The target is NimA, a bacterial nitroimidazole reductase of the pyridoxamine 5'-phosphate oxidase superfamily.

Target sequence: MRRKDREMNKEFGLEVIDKSRYGIVSMIDEDNEPYGIPLSIVRDEENLYFHSAMDGRKVKALEKNPNVSVAFIGEVKVPENYTKEELDEIVKDESKAVLLISSVFTTQYESAVVKGKVKLVEDEEEKIKAMRLICEKYTPTKMSYFNMAIKAGLKRTNVYKIEIEEIKAKRKKYDRHGEEMKWGRME

Starting minibinder, 69 residues: GKFQSQDPFAEIGFVAFFDLLQAAENLVAENAAAPGGEKLNFDQLVERLAEEREEMEAEAREAEEEAEQ

The two are predicted to dock like this:
């Protein structure tokens, strides 16, 4: 553990998952090679869901090894706290040079990394629930057509569930005064 | 025309449910404009949508094969 002062609690991590438009799922493929792909993922309590074609490299990989790591990225920002004139003065003052390293040439971020195992959802009610959550996230204005789409397409669609075994959340953020918000500080 | 998924992370050859919802909306609108003797009922619309999904998947597969050449 390197920067414990940047760790965030589980609830923060779940919020990062919820605000993210995708997760990067890392798996081991059939040839024992790393395979990482972005997927549209939704959360329901302690479960993540995504849908998939019924064949392909991902499907084969998950059949062989269901262990995955999923990275979610929340807000990402390079600070713009100083004008050019202010930066010009900072670089002249050795006592202020640390500001360049800690608060100017840095990236503010939010992240959550999930460890879990992927399971193919077999129960039809659970599949429909997962697909409703996915469609509500991506195309909420078209939900009146959901039942028609389910009837037309569900049986040619794999739905996968990841039960969250572990979640590690991190944040690097600076306040309006240039001080890093450590140890979960929210203001 | 050439099918393009509305899911930026869609697998090649896979029609995401978001695209299926869009196709369903289009079918319902088209059906509403049809003459009364040509209107489809719900089950007929489901069958039509499933056919459109297969067509979109075939078009996506052809595009994938073309790109690999």
């Amino acid at each position: 553990m390197r920067r414990k002062d940047r760790e965030m609690n589980k609830e923060f991590g779940l919020e990062v998952i919820d605000k993210s438009r995708y997760g990067i799922v890392s798996m081991i493929d059939e040839d024992n090679e790393p395979y990482g792909i972005p997927l549209s993922i939704v959360r329901d309590e302690e479960n993540l869901y995504f849908h998939s074609a019924m064949d392909g490299r991902k499907v084969k990989a998950l059949e062989k090894n269901p262990n995955v790591s999923v990275a979610f990225i929340g807000e990402v920002k390079v600070p713009e706290n100083y004008t050019k004139e202010e930066l010009d003065e900072i670089v002249k003052d050795e006592s202020k040079a640390v500001l360049l390293i800690s608060s100017v040439f840095t990236t503010q971020y939010e992240s959550a990394v999930v460890k879990g195992k992927v399971k193919l959802v077999e129960d039809e009610e659970e599949k429909i629930k997962a697909m409703r959550l996915i469609c509500e996230k991506y195309t909420p204005t078209k939900m009146s057509y959901f039942n028609m789409a389910i009837k037309a397409g569900l049986k040619r669609t794999n739905v996968y569930k990841i039960e969250i075994e572990e979640i590690k959340a991190k944040r690097k953020k600076y306040d309006r005064h240039g001080e890093e918000m450590k140890w979960g500080r929210m203001e | 025309g050439k099918f393009q998924s509305q899911d930026p992370f869609a697998e090649i050859g896979f029609v995401a449910f978001f695209d299926l919802l869009q196709a369903a909306e289009n079918l319902v609108a088209e059906n509403a404009a049809a003459p009364g003797g040509e209107k489809l009922n719900f089950d007929q619309l489901v069958e039509r949508l499933a056919e459109e999904r297969e067509e979109m998947e075939a078009e996506a597969r052809e595009a994938e094969e073309e790109a690999e050449q």

The site combines a largely hydrophobic helical surface, from target Met131 to Gly153, with neighbouring strands carrying Pro38 and His51, and is bordered by basic Lys58, Lys142 and Arg156. The binder covers it with a loop and two helices. All structures and changes in binding here are computed, not measured. Each variant is compared with the reference, the best design so far, initially the starting sequence.

Carrying A24L/V28W, the binder is predicted to attach much less firmly. In the reference, Ala24 and Val28 of the first helix lie against target Tyr145, with Val28 also reaching Met148. The variant has no reliable pose. Crowding is plausible, though we cannot assign it to either substitution.

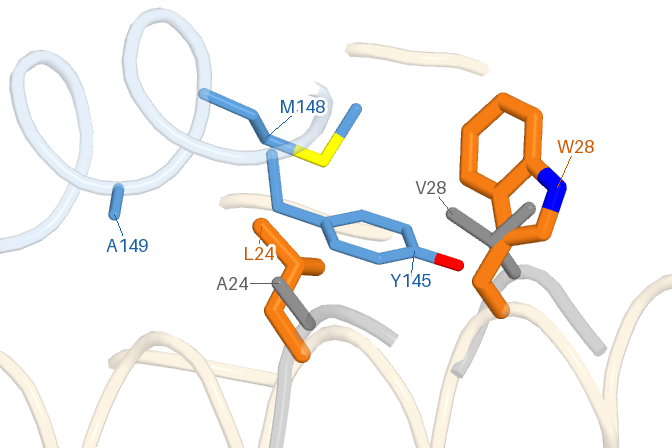
A24L/V28W beside target Tyr145, Met148 and Ala149, with old side chains gray, new ones orange and target residues blue. Dashes in these pictures mark polar contacts in a single prediction; the text follows the consensus of the predictions, so the two can differ.

If we introduce A24Y, we can expect much looser binding. The small methyl group facing target Tyr145 becomes an aromatic ring, and again the binder cannot be placed with confidence. Both variants suggest there is little room at position 24.

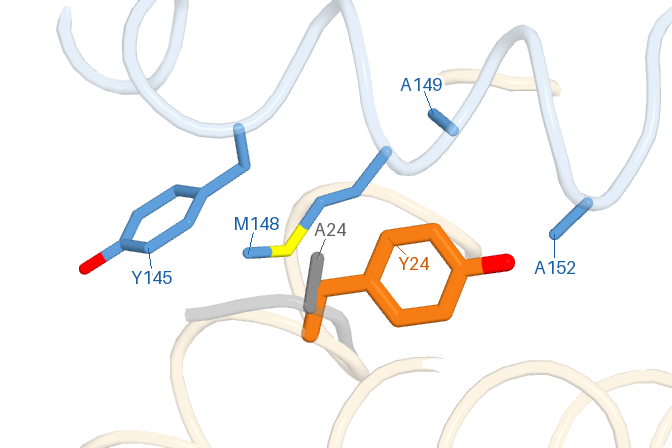
A24Y with target Tyr145, Met148, Ala149 and Ala152.

Predicted binding after F17N is far weaker. Phe17, on the binder's first helix, nestles among target Met131, Cys135, Ala149, Ile150, Gly153 and Leu154. Asparagine finds no lasting contact, the pose shifts, and binder Glu11 loses its salt bridge to target Lys58. A short polar amide is presumably a poor replacement for a ring in this greasy pocket.

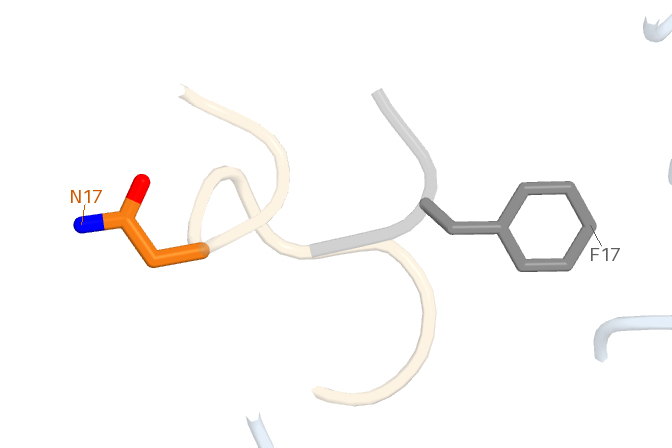
F17N, with the old binder laid onto the new pose and no target residue near enough to draw.

With E11Y/L49Y, the modelled binder holds on much less firmly. The substitutions remove the loop charge that pairs with target Lys58 and enlarge a second-helix leucine resting on target Met148 and Ala152. No trustworthy pose emerges, so lost charge, added bulk or both could be responsible.

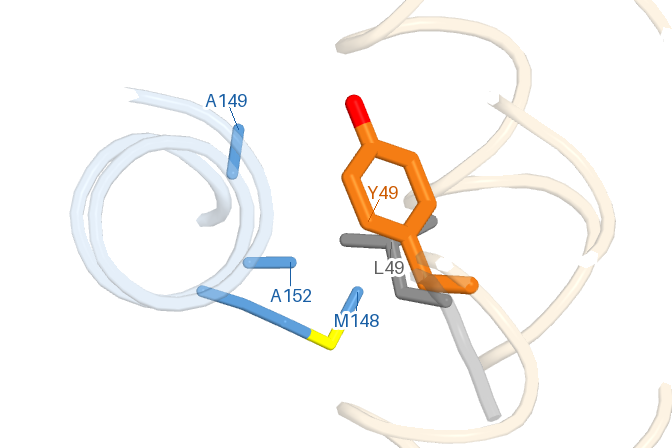
L49Y near target Met148, Ala149 and Ala152.

Introducing F18L/L21A loosens predicted binding greatly. At position 18 of the first helix, leucine keeps target Tyr138 and Thr139 but loses His51 and Ile134. Binder Leu21 spans target Cys135, Thr139, Lys142, Tyr145, Phe146 and Ala149, whereas alanine reaches only Lys142. The combined loss of packing probably explains the result.

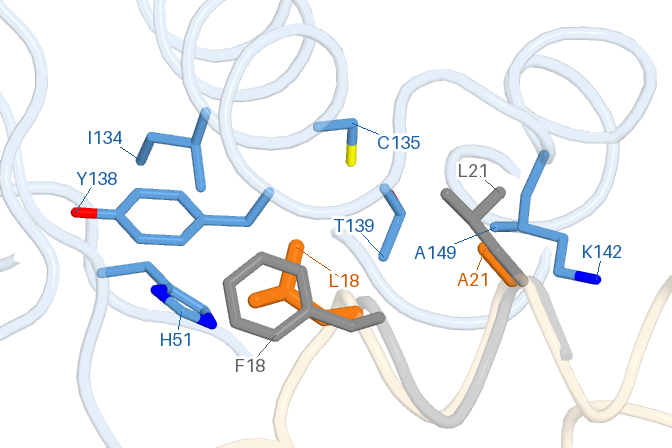
F18L/L21A among target His51, Ile134, Cys135, Tyr138, Thr139 and Lys142.

Computed binding after F9L is about the same. Like phenylalanine, leucine at this loop position covers target Tyr22 and Pro38, and it adds Leu39, so an aromatic ring seems unnecessary. The starting design remains the reference.

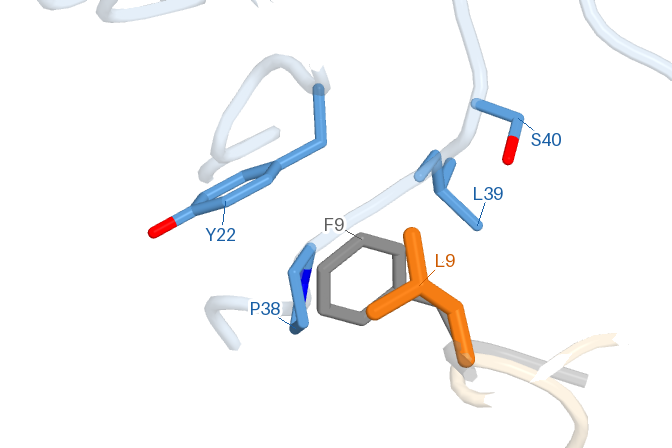
F9L against target Tyr22, Pro38, Leu39 and Ser40.

Carrying A16T/E54D, the binder is predicted to attach more firmly, and this becomes the reference. Loop residue 16 only grazes target His51, before and after. On the second helix, Glu54 has no steady partner, while the shorter aspartate forms a salt bridge with target Arg156. That pairing is an attractive explanation, but the substitutions are not tested separately, and binder Arg53 also rearranges its hydrogen bonds.

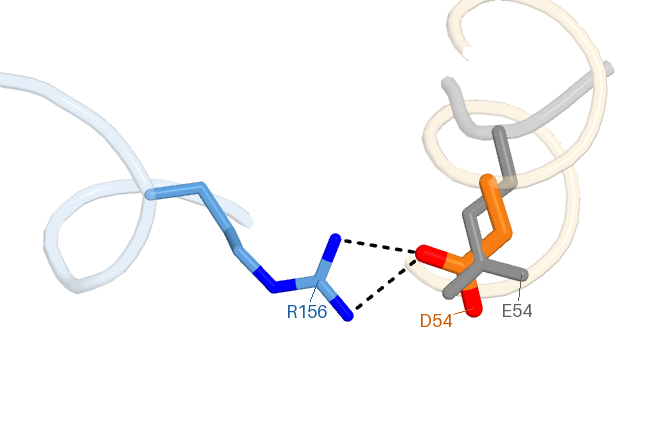
E54D and target Arg156.

If we introduce L20I, the model gives tighter binding, and the substitution is carried forward. Leu20 on the first helix only brushes target Ala149 and Gly153, whereas isoleucine settles against both. Branching nearer the backbone may suit the shallow surface these small residues make. Loop contacts change too, with binder Glu11 exchanging its bridge to target Lys58 for a hydrogen bond to Tyr35.

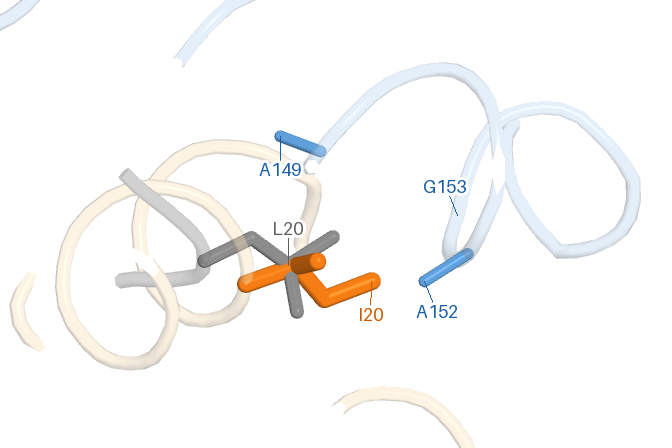
L20I facing target Ala149, Ala152 and Gly153.

Binding after A50M is predicted to be essentially unchanged. Methionine on the second helix turns a glancing contact with target Ala152 into fuller packing, perhaps too little to repay ordering a flexible side chain. The reference keeps alanine.

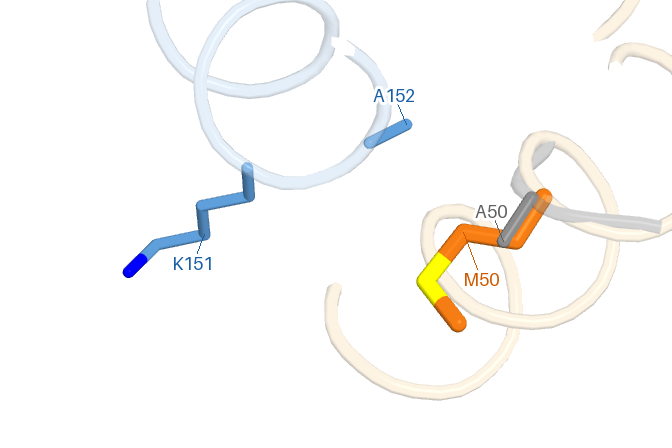
A50M beside target Lys151 and Ala152.

With F14E, the binder is expected to hold more firmly, giving a new reference. Phe14 in the loop lies against target Ala53, Asp55 and Gly56. Glutamate keeps the Ala53 contact, hydrogen-bonds to its backbone and to Ser52, and forms a salt bridge with Lys58, which binder Glu11 also pairs with again. This polar corner appears better served by a carboxylate than by a ring.

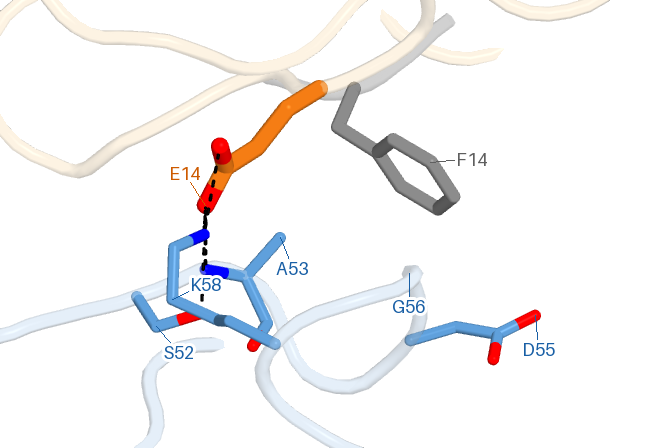
F14E among target Ser52, Ala53, Asp55, Gly56 and Lys58.

Introducing F42E/A50E leaves predicted binding about level, and neither is kept. On the second helix, position 42 trades packing against target Met148 and Lys151 for a salt bridge to Lys151, while Glu50 pairs with target Lys155. Binder Val28 and Val46 also lose Met148, so the new ion pairs may merely offset lost hydrophobic contact.

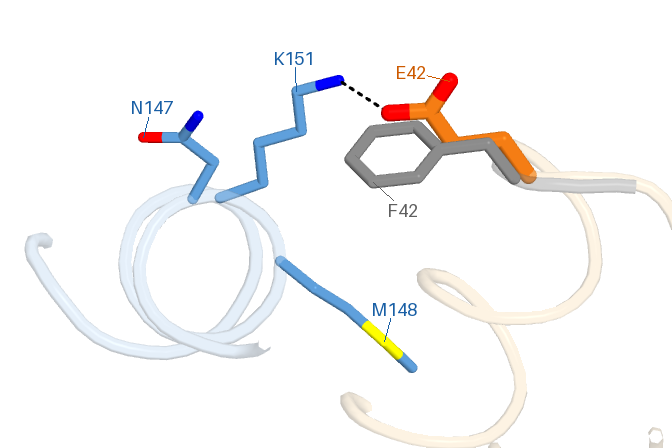
F42E near target Asn147, Met148 and Lys151.

Modelled binding after L21Y/V46L is far weaker. Tyr21 retains much of leucine's packing and hydrogen-bonds to the backbone of target Lys142 and Met143, while position 46 on the second helix loses target Ala152. Meanwhile, binder Phe17, Phe18 and Ile20 lose target Phe146, Thr139 and Ala149, respectively. Tyrosine may wedge its neighbours away, although Leu46 could share the blame.

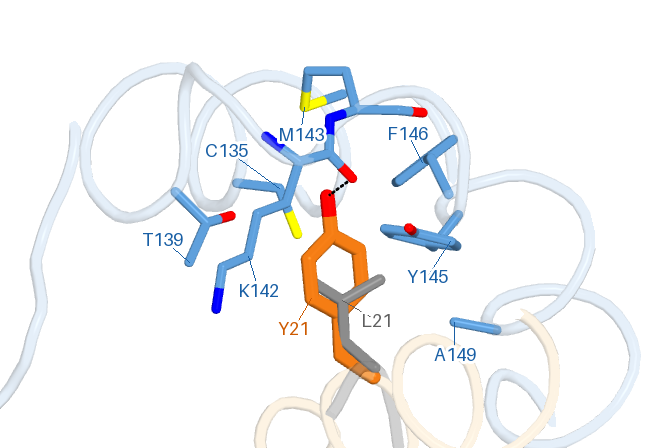
L21Y among target Cys135, Thr139, Lys142, Met143, Phe146 and Ala149.

Carrying E64L, the binder is predicted to attach about as firmly. Neither side chain engages the target from this far end of the second helix, and the reference stands.

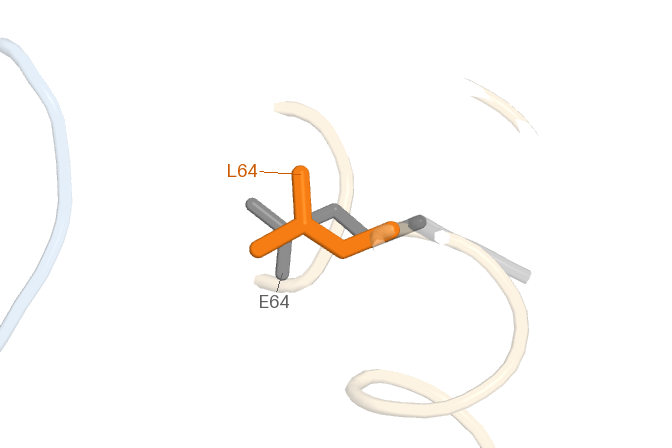
E64L, with no target residue close enough to draw.

If we introduce F9W, computed binding holds roughly steady. Tryptophan keeps the loop's contacts with target Tyr22, Pro38 and Leu39 and adds Ser40. As with leucine, this patch seems tolerant of different hydrophobic shapes, and Phe9 stays.

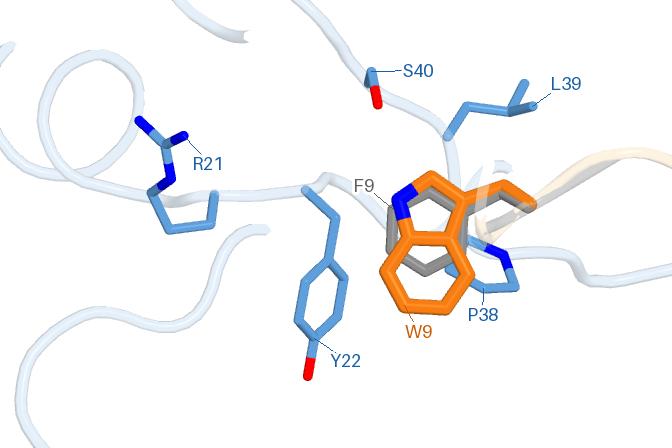
F9W against target Arg21, Tyr22, Pro38, Leu39 and Ser40.

Predicted binding after L21I is much the same, so leucine is retained. Isoleucine gives up target Cys135 and Thr139 but holds Lys142, Tyr145 and Ala149. A medium aliphatic side chain apparently suffices.

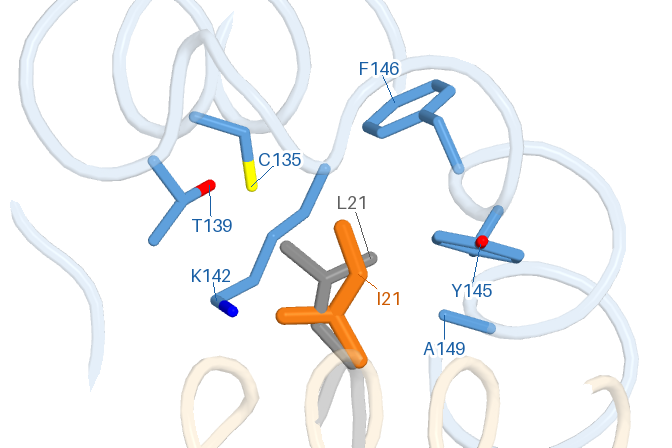
L21I with target Cys135, Thr139, Lys142, Tyr145 and Ala149.

With L49A, the binder is expected to attach with similar firmness, and the reference is unchanged. Leu49 rests on target Met148 and Ala152, while alanine only skims Ala152. That packing seems dispensable, though the earlier tyrosine variant leaves open whether extra bulk is tolerated.

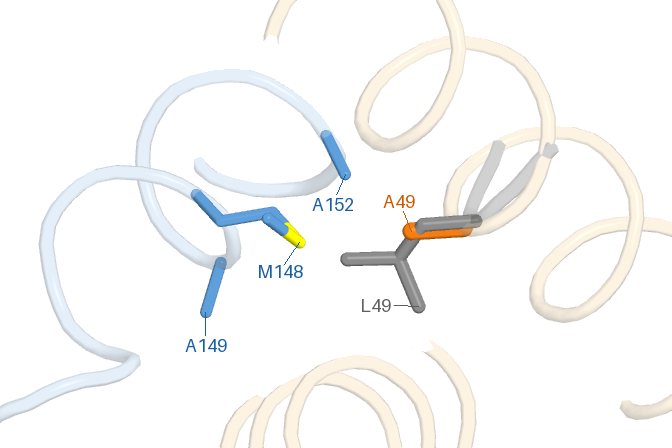
L49A near target Met148, Ala149 and Ala152.

The best design overall carries F14E/A16T/L20I/E54D. It has a confidently modelled interface and is predicted to bind far better than the start.

Final sequence: GKFQSQDPFAEIGEVTFFDILQAAENLVAENAAAPGGEKLNFDQLVERLAEERDEMEAEAREAEEEAEQ

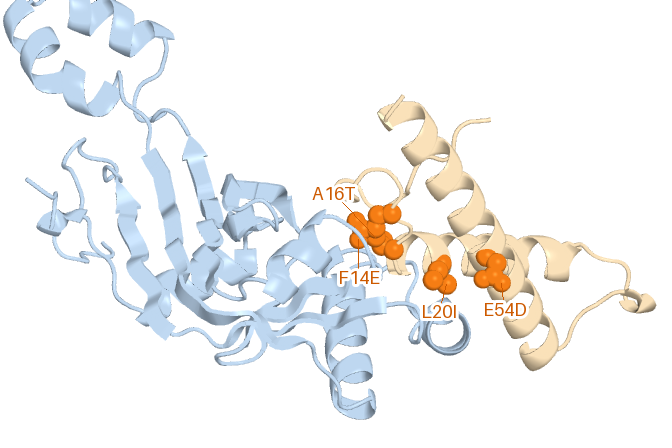
The final complex, with the target pale blue, the binder pale orange and side chains that differ from the start as orange spheres.

The predictions favor a binder whose first helix supplies a closely fitted hydrophobic core: Phe17 in the pocket by target Met131 and Ile150, Phe18 against target Ile134 and Tyr138, isoleucine at 20, and leucine or isoleucine at 21. Around it, they favor acidic side chains facing the basic rim, with binder Glu11 and Glu14 at target Lys58, Glu25 at Lys142, and Asp54 (tested only alongside Thr16) and Glu57 at Arg156. Binder position 9 accepts several hydrophobic residues, and positions 49, 50 and 64 allow some latitude. The things to avoid are bulk at 24, a small polar residue at 17, shrinking 18 and 21 together and, less certainly because they come in paired substitutions, large aromatics at 11, 21, 28 and 49.